# Substitutions in a minibinder against a bacterial DUF3277 family protein

Target sequence: MGQVKTYNAKEVTIACGSHLVTGLADDSFVSMESGGDGITYKYGCDGEIARAVSPNNTLLIKVTLLQTSDSNSFFQKQHNIDMSPGGDGTFPIMVKDMRGGLLAQADQAWVTKPATRVRGKESNNNEWEIQTGEATMEE

Starting binder sequence: SKKNRRIVRRVFKRIRRKLKKAPDPRKAFKKIVRKEIGKVKNKRLRRRMFKAVKEALKMMESRNFNLGIYLERIARKLVAQEEADDNQ

Backbone model:
């Protein structure tokens, strides 16, 4: 498992290209999980050093939106484009804290699957899973 | 078809595994892809798979070693396409 950082939805802003994500569920968290296998390269033999795998610099970002959020349409549209033949529904993503401090950034990100319906205290919500390419995350 | 979806998942999982073990994944990429996708008997599926890999290469041209993530993305796209075809 990679490292997981979570932020209260009220503490962060998320920009996906020119789209500012709105309607994050109040009782939710934005989670950012670094790299799948946590590939390590630092100790190989000569041959394994030649196989040196870059640190896994990708992020898996999960956000939970109210069903009424316009951002559901944005993510669904990007996913539909990405699933079309020859389509490219990728977008840059930037996550900042409320003071404008950069928490995470990637030049390419994409919605991996349609939203998952999740139960909230007040209403049903949509959880979106966003995979990035190479990303930078604040430590 | 359900069979074709399974083939896509299996083939791309094997490609990712072999790339992870390769001394230089960027240099080995074309050889591994050609060998593993070339084993797919269904000609239409094989052609779609090769096309998707070429498109993924264009997207990651100046990026990095995260070939596995991009290969997973195109495998998911191919599976989704097979599901859409099944529903037509």
């Amino acid at each position: 498992m990679g490292q997981v950082k979570t932020y209260n939805a009220k503490e962060v802003t998320i920009a996906c290209g020119s789209h500012l994500v709105t309607g994050l569920a109040d009782d939710s968290f934005v989670s950012m999980e670094s790299g799948g296998d946590g590939i390590t390269y630092k100790y190989g033999c000569d041959g394994e050093i030649a196989r040196a795998v870059s640190p896994n610099n990708t992020l898996l970002i999960k956000v939970t939106l109210l069903q009424t959020s316009d951002s559901n349409s944005f993510f669904q549209k990007q996913h539909n484009i990405d699933m079309s033949p020859g389509g490219d529904g990728t977008f840059p993503i930037m996550v900042k804290d409320m003071r404008g401090g950069l928490l995470a950034q990637a030049d390419q990100a994409w919605v991996t699957k349609p939203a998952t319906r999740v139960r909230g205290k007040e209403s049903n919500n949509n959880e979106w899973e966003i995979q990035t390419g190479e990303a930078t995350m604040e430590e | 078809s359900k069979k074709n979806r399974r083939i896509v998942r299996r083939v791309f999982k094997r490609i990712r595994r072999k790339l992870k073990k390769a001394p230089d994944p960027r240099k080995a990429f074309k050889k591994i892809v050609r060998k593993e996708i070339g084993k797919v008997k269904n000609k239409r599926l094989r052609r779609r798979m090769f096309k998707a890999v070429k498109e993924a290469l264009k997207m990651m041209e100046s990026r990095n070693f995260n070939l596995g993530i991009y290969l997973e993305r195109i495998a998911r796209k191919l599976v989704a396409q097979e599901e859409a075809d099944d529903n037509q």

The site combined target loops (Asp37 to Lys42, Ser84 to Asp88, Gln108, Glu134), strand residues (Thr58, Trp110, Gln131) and the helical Asp82 and Met83. All structures and outcomes here were computed, not measured. Each variant was made from the incumbent, the best design so far, and substitutions always refer to the binder.

## Helices 3 and 4 and the loop between them

The first entry combined Met59 to Phe in helix 3 with Ile69 to Tyr in helix 4. Predicted verdict: impaired binder. Neither it nor the starting design docked reliably, so contacts offered no explanation.

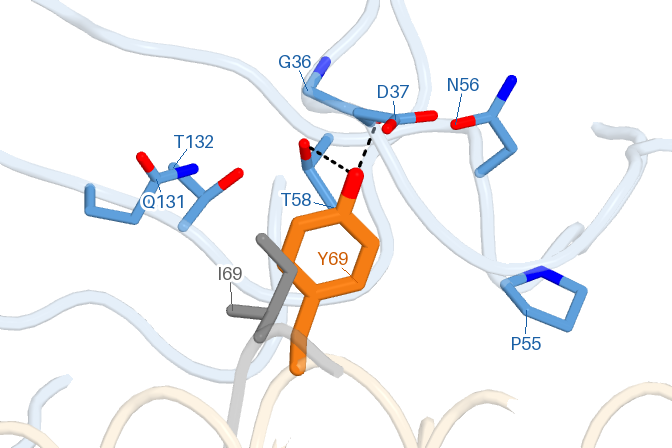
Ile69 to Tyr near target Asp37, Thr58 and Gln131, with the old side chain gray, the new one orange and target residues blue. Dashes in these pictures mark polar contacts in a single prediction; the description keeps to bonds found in a majority of the models.

When Arg73 to Lys and Lys77 to Ala were introduced in helix 4, the prediction was looser binding. The helix lost a positive charge, but its placement remained uncertain.

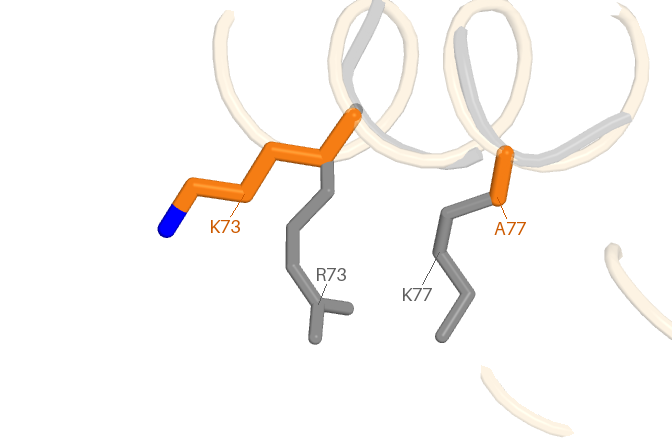
Arg73 to Lys and Lys77 to Ala, with the old binder laid onto the new pose.

Modelled engagement by the Ile69 to Phe, Arg73 to Phe variant waned. Two new aromatic rings produced no dependable pose, and the starting design remained the incumbent.

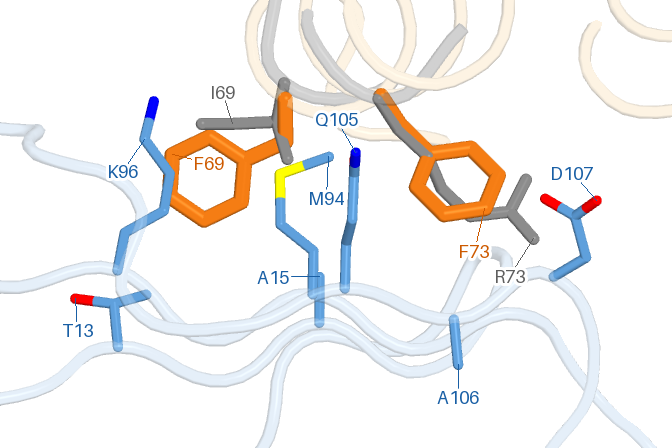
Ile69 to Phe and Arg73 to Phe near target Met94, Lys96 and Asp107, with the old binder laid onto the new pose.

The next entry paired two loop substitutions, Met60 to Gln and Asn66 to Tyr. Predicted verdict: improved binder. A credible pose emerged, with Tyr66 lying against target Thr40, Asn57, Thr58 and Glu134 and hydrogen bonding to Asn57. Gln60 made no lasting contact. Tyrosine's broad ring and polar tip plausibly suited this polar patch, though it was not tested alone. Both substitutions were carried forward.

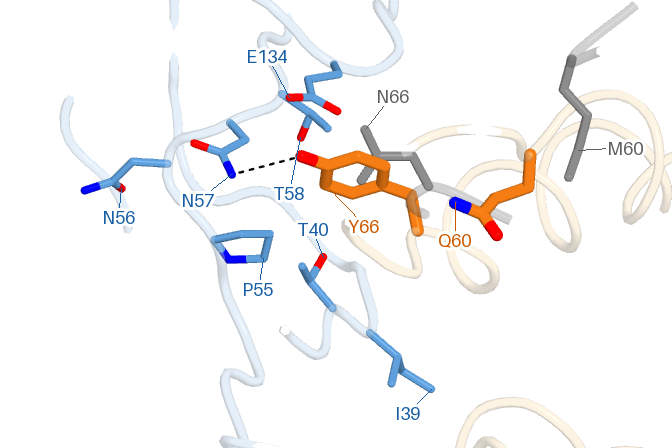
Asn66 to Tyr and Met60 to Gln, with target Thr40, Asn57, Thr58 and Glu134.

## Helix 4 and the target's Asp82 to Asp88 stretch

With Lys77 to Arg and Gln81 to Trp, predicted binding held steady. Lys77 had hydrogen bonded to the backbone of target Asp82, Ser84 and Gly87. Arginine gave up the Ser84 bond but added a salt bridge to Asp82. Gln81 had only grazed target Pro85, whereas tryptophan rested on Ser84 and Pro85 and bonded to the Met83 backbone. These added contacts did not displace the incumbent.

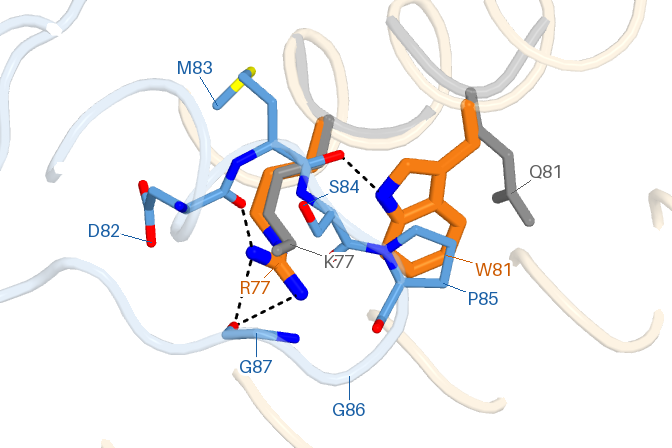
Lys77 to Arg and Gln81 to Trp beside target Asp82 to Gly87.

Modelled engagement by a variant combining Met59 to Gln, Ile69 to Ala, Lys77 to Arg and Gln81 to Trp intensified greatly. The pose shifted. Ile69 had touched target Thr58 and Trp110, while alanine sat against Trp110 and Gln131. Position 59 traded glancing contacts with target Thr90 and Gln108 for one with Asp88. Binder Tyr70 reached target Gly133, and binder Tyr66 left Thr58 and Glu134.

Arg77 and Trp81 behaved much as in the preceding variant, so the gain evidently required Gln59, Ala69 or both. A smaller side chain at 69 may have let helix 4 settle against the strands. All four substitutions were kept.

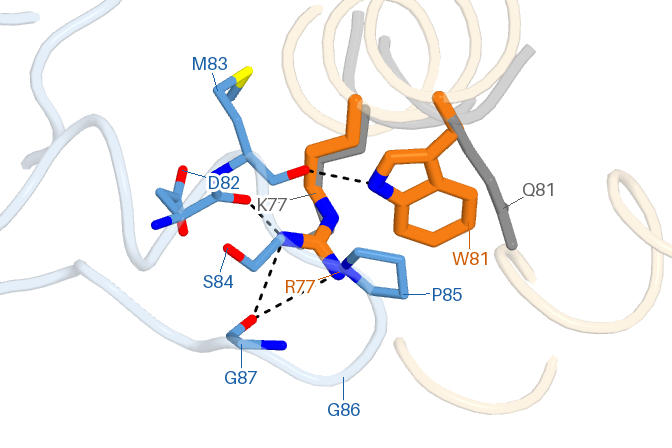
Lys77 to Arg and Gln81 to Trp, with target Asp82, Met83, Ser84 and Pro85.

## The helical body and the interface rim

The entry for Lys54 to Arg in helix 3 with Ala75 to Arg in helix 4 had this predicted verdict: improved binder. Neither position held a target contact before or after, so any effect was probably indirect. Binder Arg26 gained a hydrogen bond to target Tyr41, and the binder's Gln59 backbone gained one to target Gln108, while binder Arg76 lost its bond to target Thr112. This variant became the incumbent.

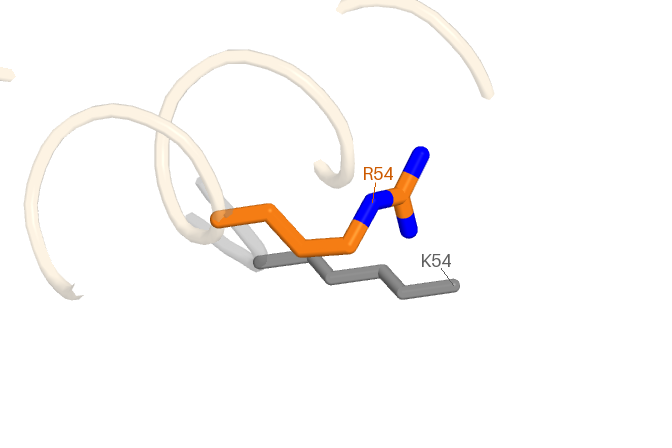
Lys54 to Arg, with no target residue close enough to draw.

Introducing Glu55 to Ser, Tyr66 to Glu, Leu71 to Phe and Trp81 to Met gave much looser predicted binding. No reliable pose survived. Glu55 had bonded to the target's Gly86 backbone, Trp81 had covered Ser84 and Pro85, and Tyr66 and Leu71 had brushed Ile39. Shortening 55 or removing the ring at 81 could have cost the hold on that loop, but the four effects were inseparable.

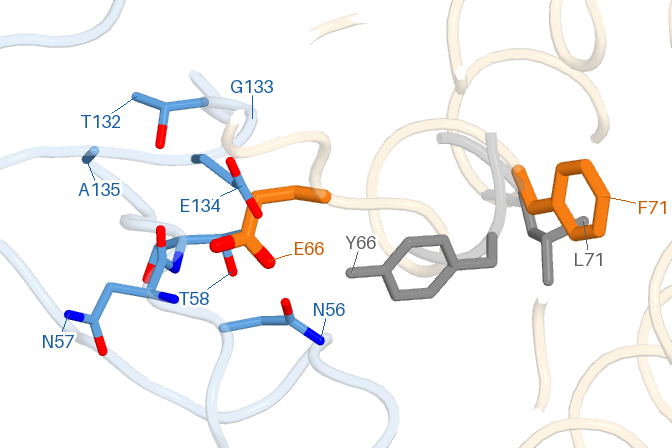
Tyr66 to Glu and Leu71 to Phe near target Asn57, Thr58 and Glu134, with the variant laid onto the earlier design's pose.

Computed engagement by the Lys31 to Arg, Leu78 to Ala variant waned sharply. Neither position, in helices 2 and 4 respectively, contacted the target steadily. The bonds to target Tyr41 and Gln108 just gained were lost, although binder Arg16 formed a salt bridge with target Asp37 and the Thr112 bond returned. Leu78 may have supported the binder's own fold.

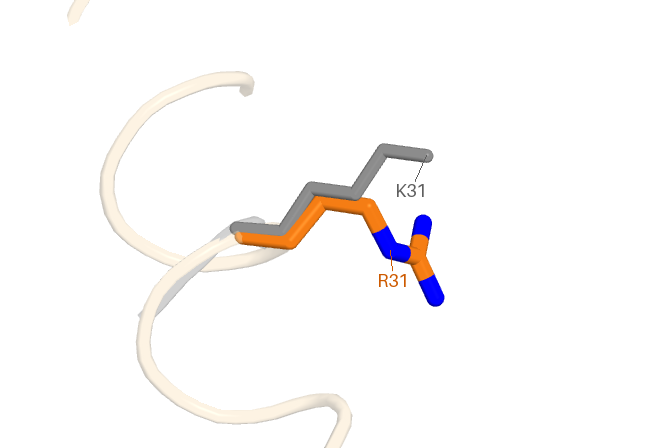
Lys31 to Arg, with no target residue in range.

The following entry joined Arg26 to Phe in helix 2 with Tyr70 to His in helix 4. Predicted verdict: severely impaired binder. Phenylalanine still leaned on target Tyr41 but could not hydrogen bond to it. Tyr70 had spanned target Gln108, Trp110 and Gly133, bonding to Gln108, whereas the smaller histidine reached only Trp110. Binder Glu55 and Gln59 also lost their hydrogen bonds to the target.

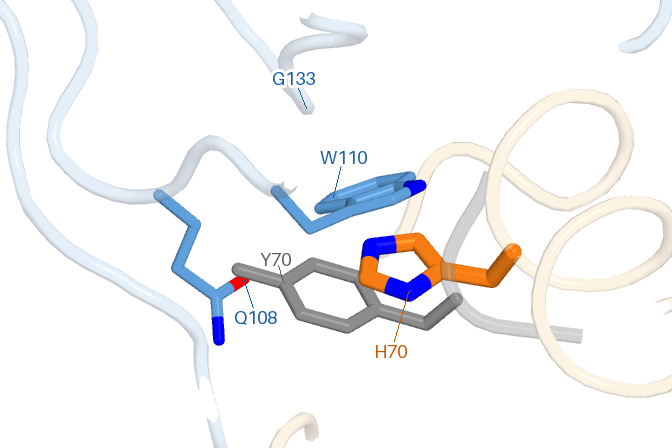
Tyr70 to His, with target Gln108, Trp110 and Gly133.

When Ser62 to Gly in the loop and Leu78 to Ala were introduced, predicted binding loosened greatly. Neither site made a steady contact, yet binder Leu19 left target Ile39, and the same Tyr41 and Gln108 bonds disappeared, despite added packing by binder Tyr66. A second large loss involving Ala78 strengthened the suspicion of a structural role, though glycine could also have slackened the loop.

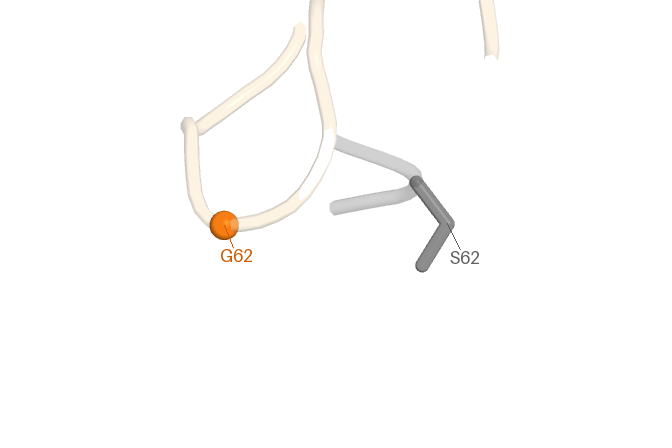
Ser62 to Gly, with the old binder laid onto the new pose.

Modelled engagement by the Val11 to Thr, Lys35 to Arg variant persisted essentially unchanged. These positions in helices 1 and 2 stayed out of contact. Binder Arg26 lost its bond to target Tyr41, suggesting that this bond was dispensable. The incumbent stayed.

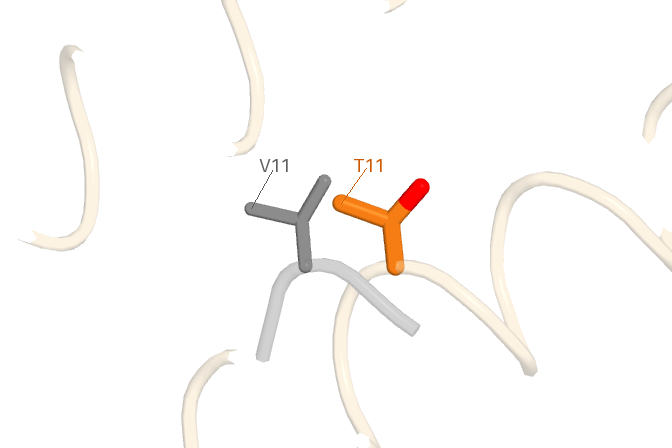
Val11 to Thr, with no target residue near enough to show.

## Around target Trp110, Gln108 and Asp88

The entry for Glu55 to Asp with Tyr70 to Phe returned this predicted verdict: severely impaired binder. The pose became unreliable. Aspartate might have been too short to reach the target's Gly86 backbone, and phenylalanine lacked the hydroxyl for bonding to target Gln108. Either small deletion could have been responsible.

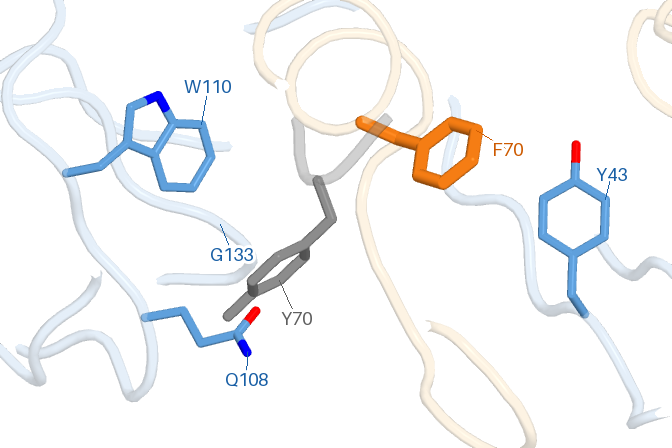
Tyr70 to Phe, with target Tyr43, Gln108, Trp110 and Gly133.

With Arg26 to Val and Ala69 to Tyr, the prediction was much looser binding. The model no longer placed the binder with confidence. Arg26 had rested on target Tyr41, and Ala69 against target Trp110 and Gln131. Crowding at 69 was plausible, since every variant with an aromatic there had fared worse, though always alongside another substitution.

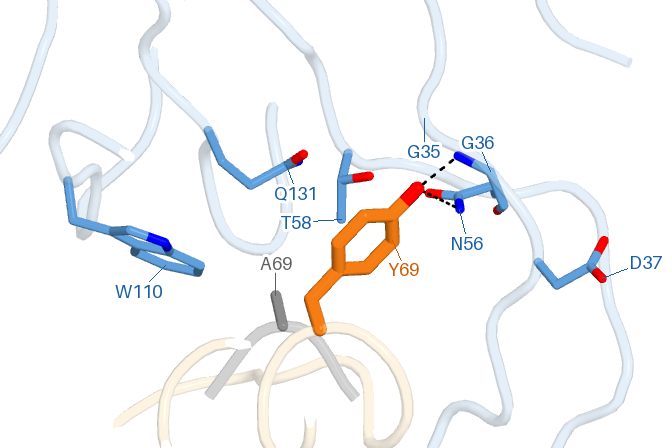
Ala69 to Tyr among target Asp37, Thr58, Trp110 and Gln131.

Computed engagement by the Arg26 to Asp, Gln59 to Arg variant waned steeply. Asp26 lost contact with target Tyr41. Arg59 formed a salt bridge with target Asp88, but Gln59's bonds to the Gly87 backbone and Gln108 vanished, as did binder Glu55's bond to target Gly86. The new charge pair apparently did not offset these losses.

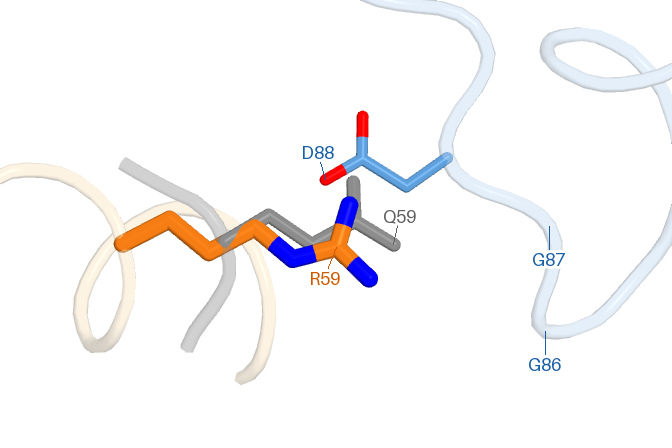
Gln59 to Arg beside target Gly86, Gly87 and Asp88.

Another entry combined Lys35 to Arg with Glu61 to Lys in the loop. Predicted verdict: greatly improved binder. Arg35 remained out of contact. Glu61 had made no steady contact, but the Lys61 backbone bonded to target Gln108. Binder Ser62 gained a bond to target Glu134, and binder Pro25 and Ala69 met target Thr40 and Thr58 respectively. The bonds from binder Arg26 to Tyr41 and binder Tyr70 to Gln108 were lost.

Arg35 had appeared in an equivalent variant, making Lys61 the likelier contributor, though it was never isolated. Reversing the charge may have eased the loop's approach to target Asp107 and Glu134. Both substitutions were kept.

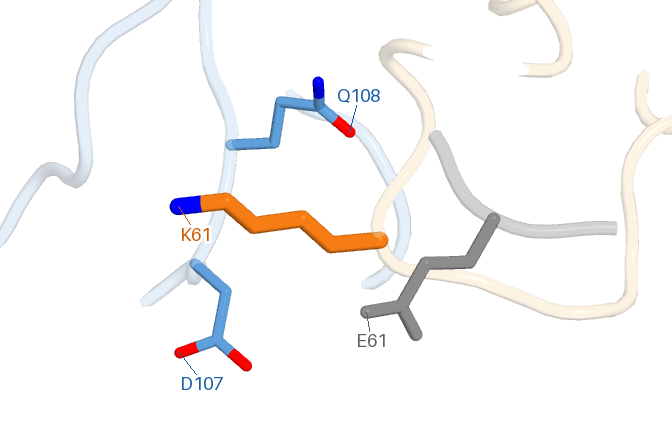
Glu61 to Lys near target Asp107 and Gln108, with the old binder laid onto the new pose.

## What the target favors

That last variant was the best overall, with a confidently modelled interface and far stronger predicted binding than the start.

Final binder sequence: SKKNRRIVRRVFKRIRRKLKKAPDPRKAFKKIVRREIGKVKNKRLRRRMFKAVREALKQQKSRNFYLGAYLERIRRRLVAWEEADDNQ

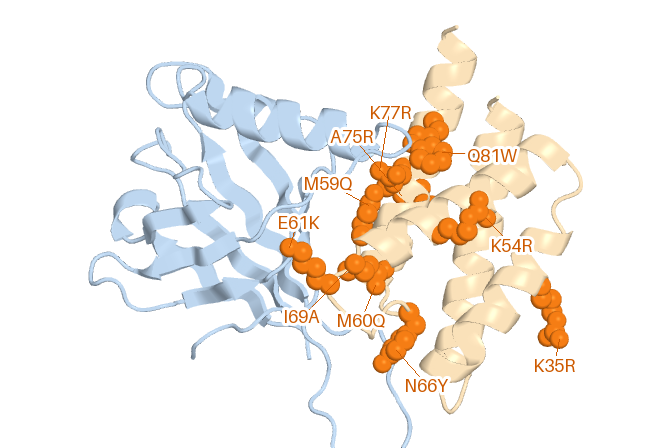
The final complex, with the target pale blue, the binder pale orange and side chains that differ from the start as orange spheres.

The predictions favored binder helix 4 lying across target Trp110, with a small residue at 69, tyrosine at 70 and Arg73 reaching target Asp82. The target's Asp82 to Gly87 backbone was best served by long hydrogen-bonding side chains at binder Glu55, Gln59 and Arg77, with Trp81 covering target Pro85. The favored binder loop carried lysine at 61 and small polar residues at 62 and 64 for target Glu134. Binder Leu19, Pro25 and Tyr66 supplied nonpolar surface for target Ile39.

The predictions disfavored variants with aromatics at 69, shortened side chains at 55 or 70, replacements of Arg26, or alanine at the noncontacting Leu78, although each came with other substitutions. Added salt bridges did not rescue variants that lost hydrogen bonds to the target's loops.